Researcher: The surface this nanobody covers is mostly loop, with a little strand, on a DUF1573 domain-containing protein from Lutibacter.

The target is: MKKNILFLLAIAFCTLSYSQNNQGILSFESETIDYGNIEQNADGNRYFVLTNTGNQPIIIEKIKSSCGCTVVSKPDKPILPNKTAKIKVNYATNRIGGFSKMITVYSNASEARKVVRIKGIVNSSKKNIASTTIK

The starting nanobody is: QVQLQESGGGLVQAGGSLRLSCTYSGQTFSIFAMGWFRQAPGKERETVATIDLKDGSTQYADAVKGRFTISRDNAKDTVYLEMNSLKPEDTAVYYCASFLRSSSGRVTINWGQGTQVTVSS

Predicted starting complex, target first:
């Protein structure tokens, strides 16, 4: 009875050791992109820069984003160890006001669900010319 | 399921060349990329090169850039690894791998049995 318990504990310990040694690691240069104060309809495109700091290829499986934020492009090829990749996102800057949006990156990396953010403030447009000159 | 068959390994002198081949078969429509990996004795398996099957773009580990070339022949369902200017540190078992994406978007890596490459000084 005691031998069987010791044997089961040994098996569990070995499996834990193996699972920790072979992984891709997603490392973002910044996990939050702050647009700051921008004008209405300003360029809403930004890039999250990431590096695989692990020892196995990373494949981005899908990326989910909130309403108003669109994933324009994501890496569709394996990200090799020590290689860098980009996720291009767009915020709809026609929306006036402050924003804070989450983007969830799903992958085969060690943190399978990685959350990154965009934030900022969109100010009203200064150019609202509605007049037409008639002679 | 996908089956992978590697060939072309062997013994070669330093400075020499080899070409590895990997033929893939079975339910291959879900394969979006192929790759070569290697494992030397007492070391972890490492990536050597990958090739995207849609656009043909390639990626290489720094240690093999400029010496190794991955290529494909879609008519034969085969990928190749041309290895030039071989060094003793390239000695390893080389594995072909296929990267599969399911309809749900989940990715799996399917491995071949490996072929031995030995580079003597």

Numbering runs sequentially along each chain, not by an antibody scheme. How do the two meet?

Modeller: Every structure and change in binding here is computed, not measured. The binder's F32, F37, F99 and V107 cover a largely hydrophobic patch around target P57 and I59. Binder D52 and D55 form salt bridges with target K77, and binder D62 pairs with target K83.

Researcher: In what direction, if any, would A33→F + T58→A move binding?

Modeller: Upward, in the prediction, and this becomes the running best. In CDR1, A33 only grazes target P78, whereas F33 rests against target K77 and P78. Binder position 58 makes no lasting contact either way. The ring plausibly fills spare room, though the mutations aren't tested separately.

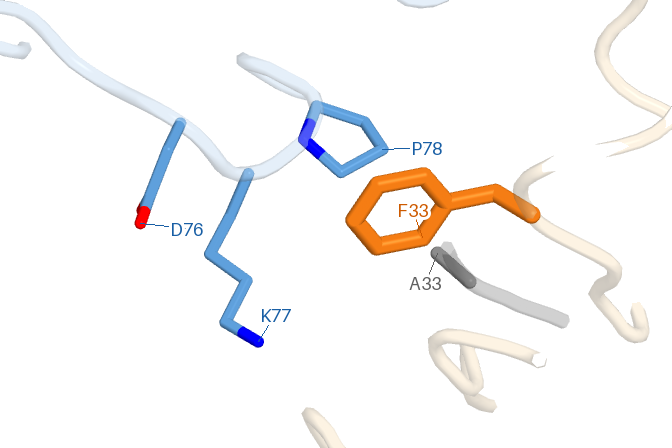
A33→F beside target D76, K77 and P78, with the old side chain gray, the new one orange and target residues blue. Dashes in these pictures mark polar contacts in a single prediction; the description keeps to bonds found in a majority of the models.

Researcher: Does F33→R + S57→D + F99→D improve binding?

Modeller: No, predicted binding is far worse. Before, F33 lies on target K77 and P78, S57 hydrogen-bonds to that lysine, and F99 covers target P57 and I59. The mutant has no reliable placement. Trading two rings for charges probably suits this greasy surface poorly.

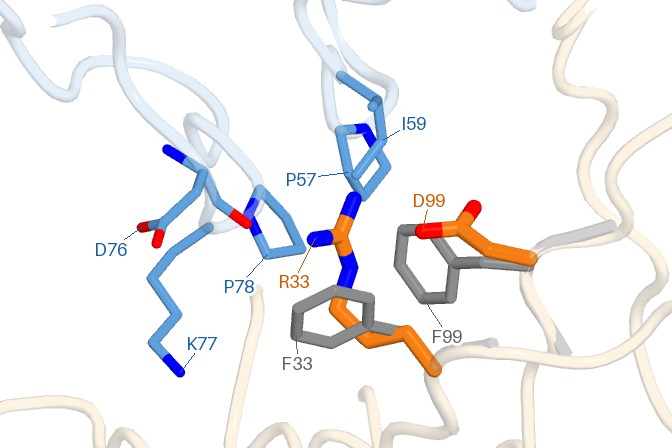
F33→R + F99→D overlaid on the earlier pose, with target P57, I59, K77 and P78.

Researcher: Does F99→Y + G105→N + R106→L weaken or strengthen the grip?

Modeller: Neither; the modelled grip is essentially unchanged, so the running best stays. In CDR3, Y99 covers target P57 and I59 as phenylalanine does, suggesting the hydroxyl is tolerated. N105 skims target E61 like the glycine, and L106 gives up only a faint contact with it.

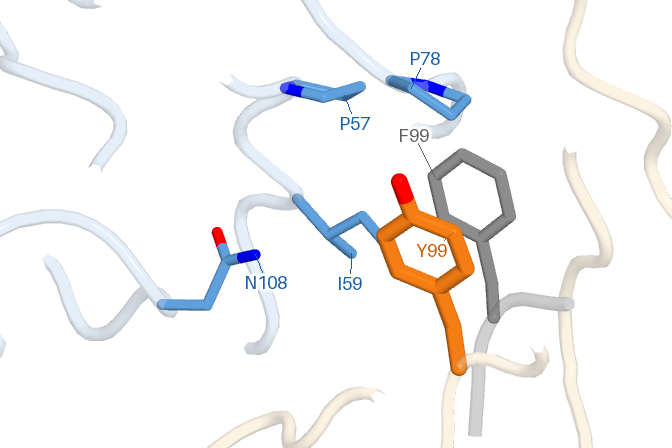
F99→Y with target P57, I59, P78 and N108.

Researcher: Judge the F32→S + D52→K + R106→S mutant: does binding drop?

Modeller: Yes, it is predicted to drop steeply, with no dependable pose. The mutations remove a ring from target I59, an acid near target K77 and an arginine brushing target E61. Lost packing or repulsion between lysines could be responsible.

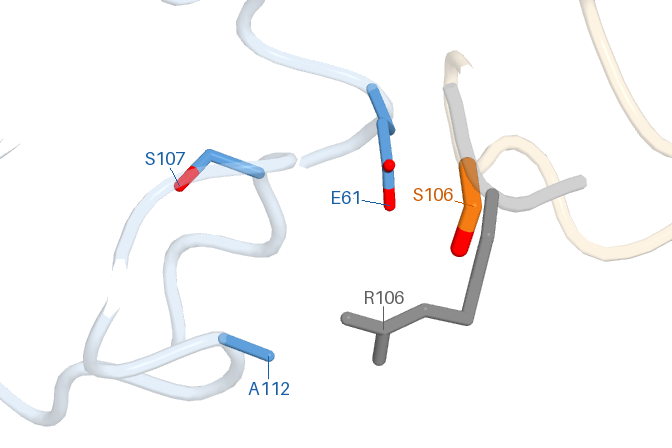
R106→S overlaid on the earlier pose, with target E61, S107 and A112.

Researcher: Would F33→S + D52→Y + V107→F bind weaker than the running best, or stronger?

Modeller: Much weaker, the prediction says. V107 normally nestles against target I59, E61 and N108, its backbone hydrogen-bonded to that glutamate. Phenylalanine may crowd this spot, while the binder also loses the ring and an acid beside target K77. The new contacts are too uncertain to read.

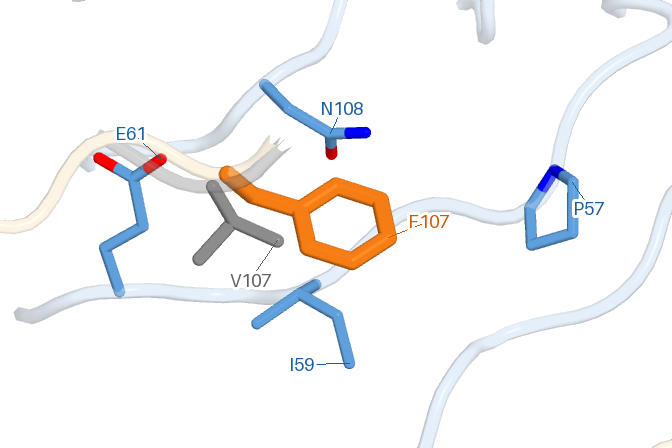
V107→F with target P57, I59, E61 and N108.

Researcher: Does D52→Y + S57→L + V107→Q bind less well than the running best?

Modeller: Yes, far less well as modelled, and without a settled pose. CDR2 loses an acid near target K77 and the hydroxyl bonded to it. Glutamine also brings a longer, polar side chain to valine's place on target I59. Any of these might hurt.

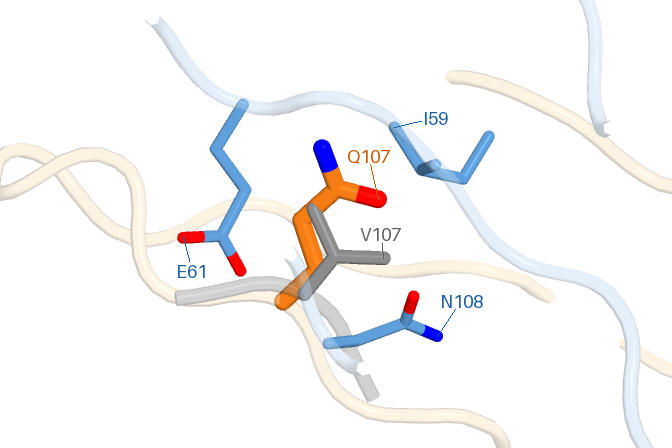
V107→Q overlaid on the earlier pose, with target I59, E61 and N108.

Researcher: Which way, if any, would F32→V + F99→I + V107→L move binding?

Modeller: Sharply downward, by prediction. All three original side chains touch target I59, and the mutant can't be placed with confidence. The replacements are still hydrophobic, so I infer that shape matters here as well as greasiness.

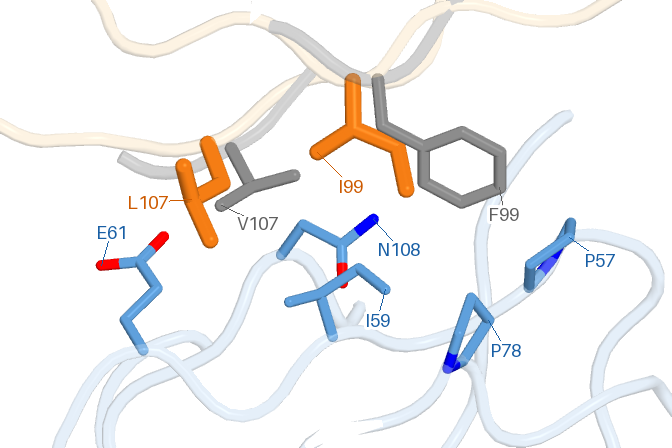
V107→L + F99→I with target P57, I59, E61, P78 and N108.

Researcher: Does V107→R alone improve binding?

Modeller: No, it makes computed binding worse and leaves the pose uncertain. Arginine could in principle pair with target E61, but its long, charged side chain seems a poor substitute for valine's compact fit among target I59, E61 and N108.

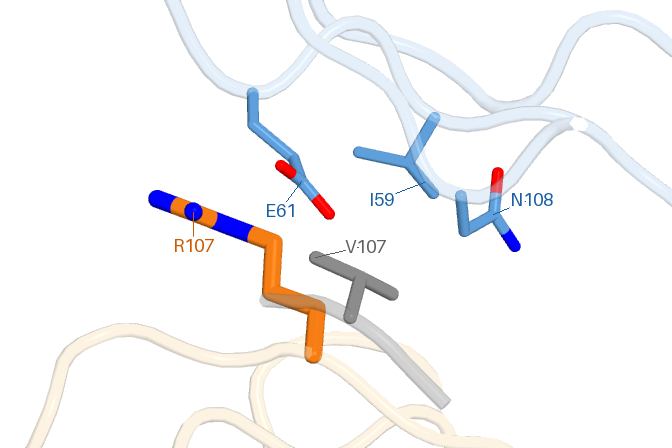
V107→R overlaid on the earlier pose, with target I59, E61 and N108.

Researcher: Does I109→T weaken or strengthen the grip?

Modeller: It strengthens the predicted grip and is carried forward. I109 only brushes target N108, and T109 has no persistent contact. Elsewhere, the binder's framework T47 gains a hydrogen bond to the backbone of target N55. The benefit may be indirect, since the local contacts don't explain it.

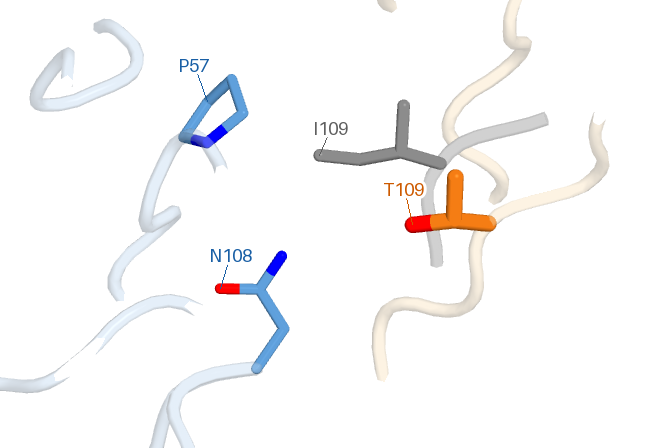
I109→T with target P57 and N108.

Researcher: Judge F33→Y: does binding drop?

Modeller: Yes, predicted binding drops. Tyrosine keeps the ring's contact with target P78 but not with K77, and binder D52 loses its salt bridge to that lysine. The added hydroxyl may disturb how the lysine sits between ring and acid.

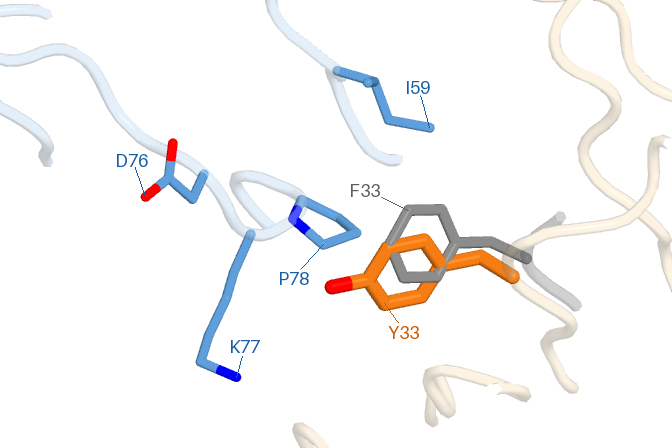
F33→Y with target I59, D76, K77 and P78.

Researcher: Would T50→S + S57→F + V107→G bind weaker or stronger?

Modeller: Far weaker is the expectation, with no trustworthy pose. In the running best, T50 lightly touches target P57, P78 and L80, and S57 just reaches target K77. Glycine removes V107's more substantial packing and may loosen the backbone, making it a suspect, though it isn't isolated.

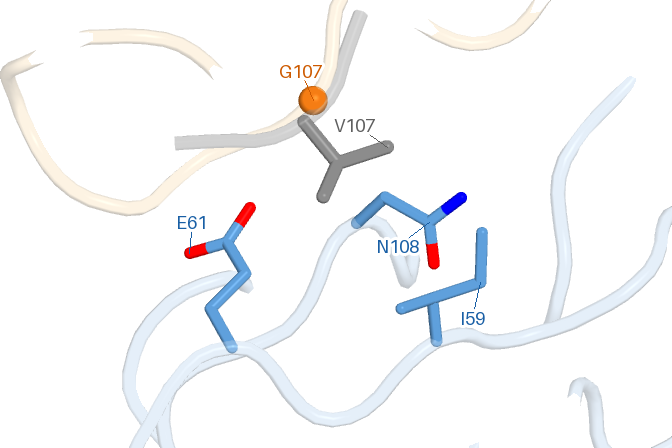
V107→G overlaid on the earlier pose, with target I59, E61 and N108.

Researcher: Does F29→S + R106→K + T109→D bind less well than the running best?

Modeller: No, it is predicted to bind better, and all three mutations are kept. Binder positions 29 and 109 have no stable contact before or after, and K106 grazes target E61 as arginine does. Framework E44 gains contact with target Q20, but the mutated sites offer no clear explanation.

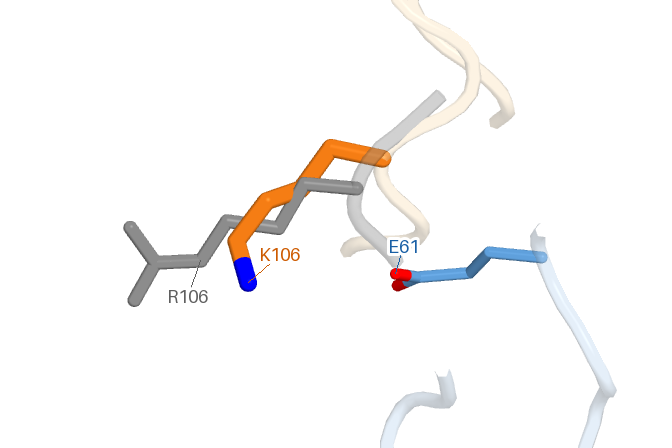
R106→K with target E61.

Researcher: In what direction would F32→P + S57→E + F99→Y move binding?

Modeller: Upward as computed, giving a new running best. Where S57 makes a hydrogen bond to target K77, E57 lies against it and forms a salt bridge. Binder D52 now presses on that lysine too. P32 gives up target I59, Y99 keeps target I59 but loses P57, and binder E44 leaves target Q20. Better engagement of the lysine may outweigh those losses.

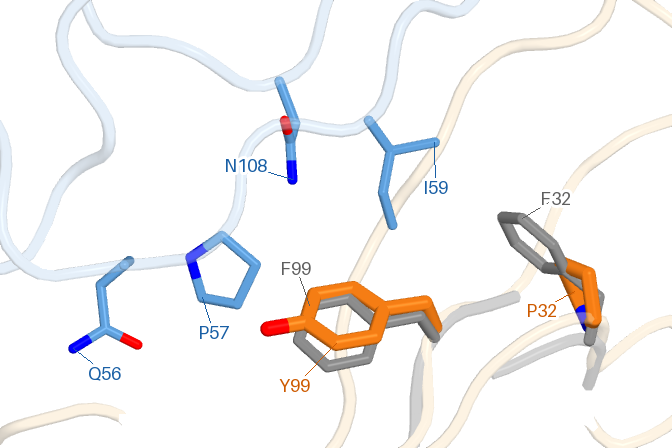
F99→Y + F32→P with target Q56, P57, I59 and N108.

Researcher: Does D52→M + Y99→D + V107→T improve binding?

Modeller: No, modelled binding is much worse, and the pose shifts. M52 touches target K77 but cannot form a salt bridge, while D99 and T107 lose their hold around target I59. Binder D55 loses its bridge to target K77, and binder R45 its backbone hydrogen bond to target N55. New contacts from binder L100 and R101 to target I59 and E61, respectively, apparently don't compensate.

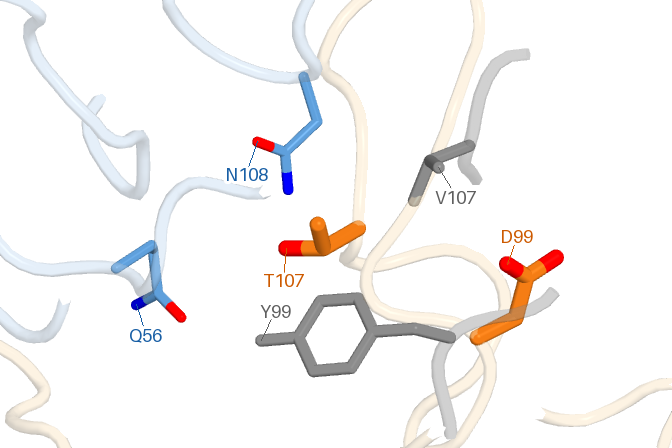
V107→T + Y99→D with target Q56 and N108, the old binder overlaid on the new pose.

Researcher: Does V107→A weaken or strengthen the grip?

Modeller: It greatly weakens the predicted grip. Alanine still reaches target I59 and N108, but loses both the packing and the backbone hydrogen bond with target E61. Binder R45's bond to target N55 also goes, and binder K65 comes near the like-charged target K83. Valine's two extra methyl groups may help seat the whole binder.

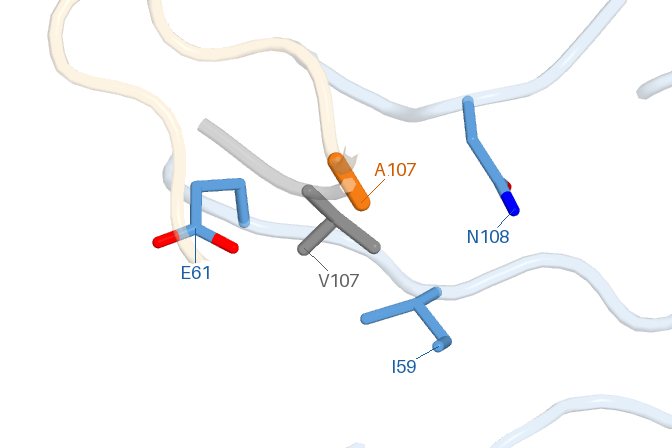
V107→A with target I59, E61 and N108.

Researcher: Judge D55→W + R101→L: does binding drop?

Modeller: Yes, it drops in the prediction. W55 forfeits the salt bridge to target K77, and binder D52 loses its own bridge and packing there. L101 drops arginine's glancing contacts with target I59, I60 and E61. The acids may work together, though either mutation could contribute.

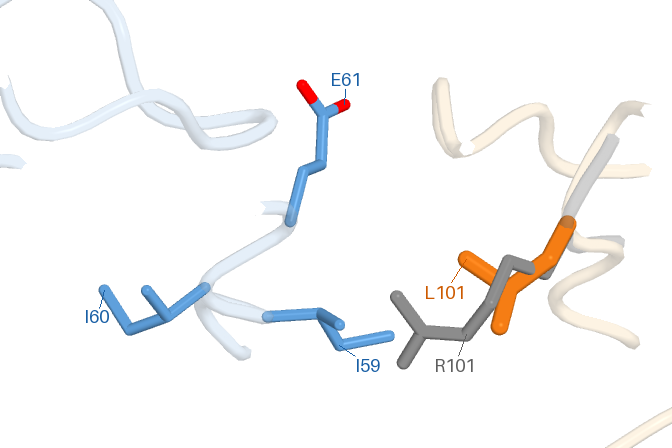
R101→L with target I59, I60 and E61.

Researcher: Would F33→I + Q59→L + G105→Y bind weaker or stronger?

Modeller: Much weaker, as modelled. I33 keeps target I59 and P78 but loses K77. L59 touches target P78 and L80, yet lacks glutamine's hydrogen bond to the proline's backbone. Y105 spreads over target E61, K62, K64 and Y106, far beyond glycine's reach, and binder R101 gains a salt bridge to target E61. Meanwhile, binder R45 lets go of target N22 and N55, and binder T50 of target L80. The added contacts seem worth less than those lost.

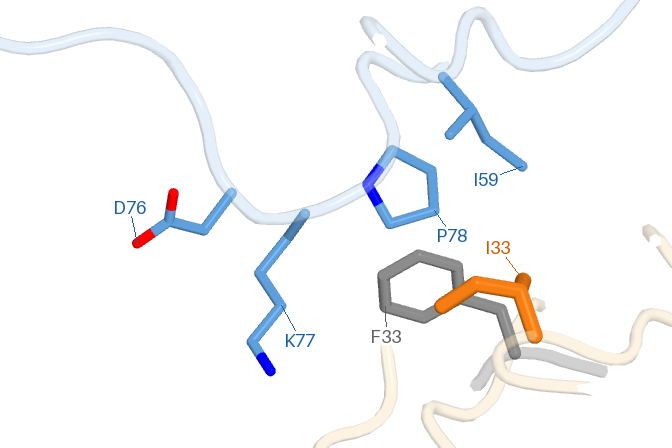
F33→I with target I59, D76, K77 and P78.

Researcher: Which design is best overall?

Modeller: The one carrying F29→S + F32→P + A33→F + S57→E + T58→A + F99→Y + R106→K + I109→D. It is predicted to bind far better than the start, with a confidently modelled interface.

Its sequence is: QVQLQESGGGLVQAGGSLRLSCTYSGQTSSIPFMGWFRQAPGKERETVATIDLKDGEAQYADAVKGRFTISRDNAKDTVYLEMNSLKPEDTAVYYCASYLRSSSGKVTDNWGQGTQVTVSS

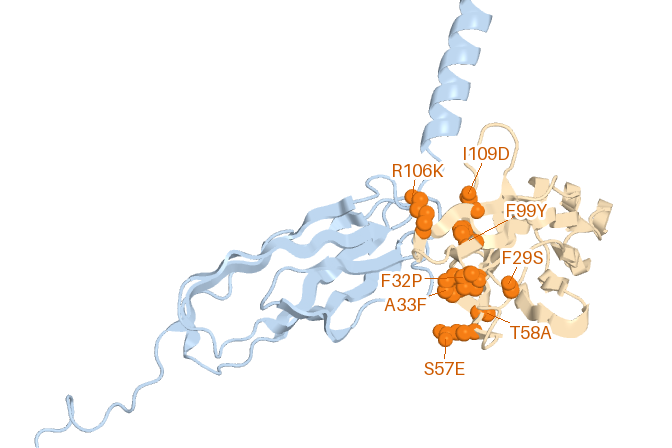
The final complex, with the target pale blue, the binder pale orange and side chains that differ from the start as orange spheres.

Researcher: What does this target want from a binder?

Modeller: The predictions favor surrounding target K77 with acids at binder positions 52, 55 and 57, plus phenylalanine at 33. Around target I59, they favor an aromatic ring at binder 99, either F or Y, and valine at 107, with its backbone bonded to target E61. In support, binder Q59 bonds to the backbone of target P78, framework F37, E44, R45 and T47 cover target N55 to P57, and binder D62 pairs with target K83.

They disfavor tyrosine at binder 33 and either shrinking V107 to alanine or enlarging it to arginine. Less certainly, because those mutations come in groups, they argue against other replacements at 107, removing the rings at 33 and 99, or giving up the acids that face target K77.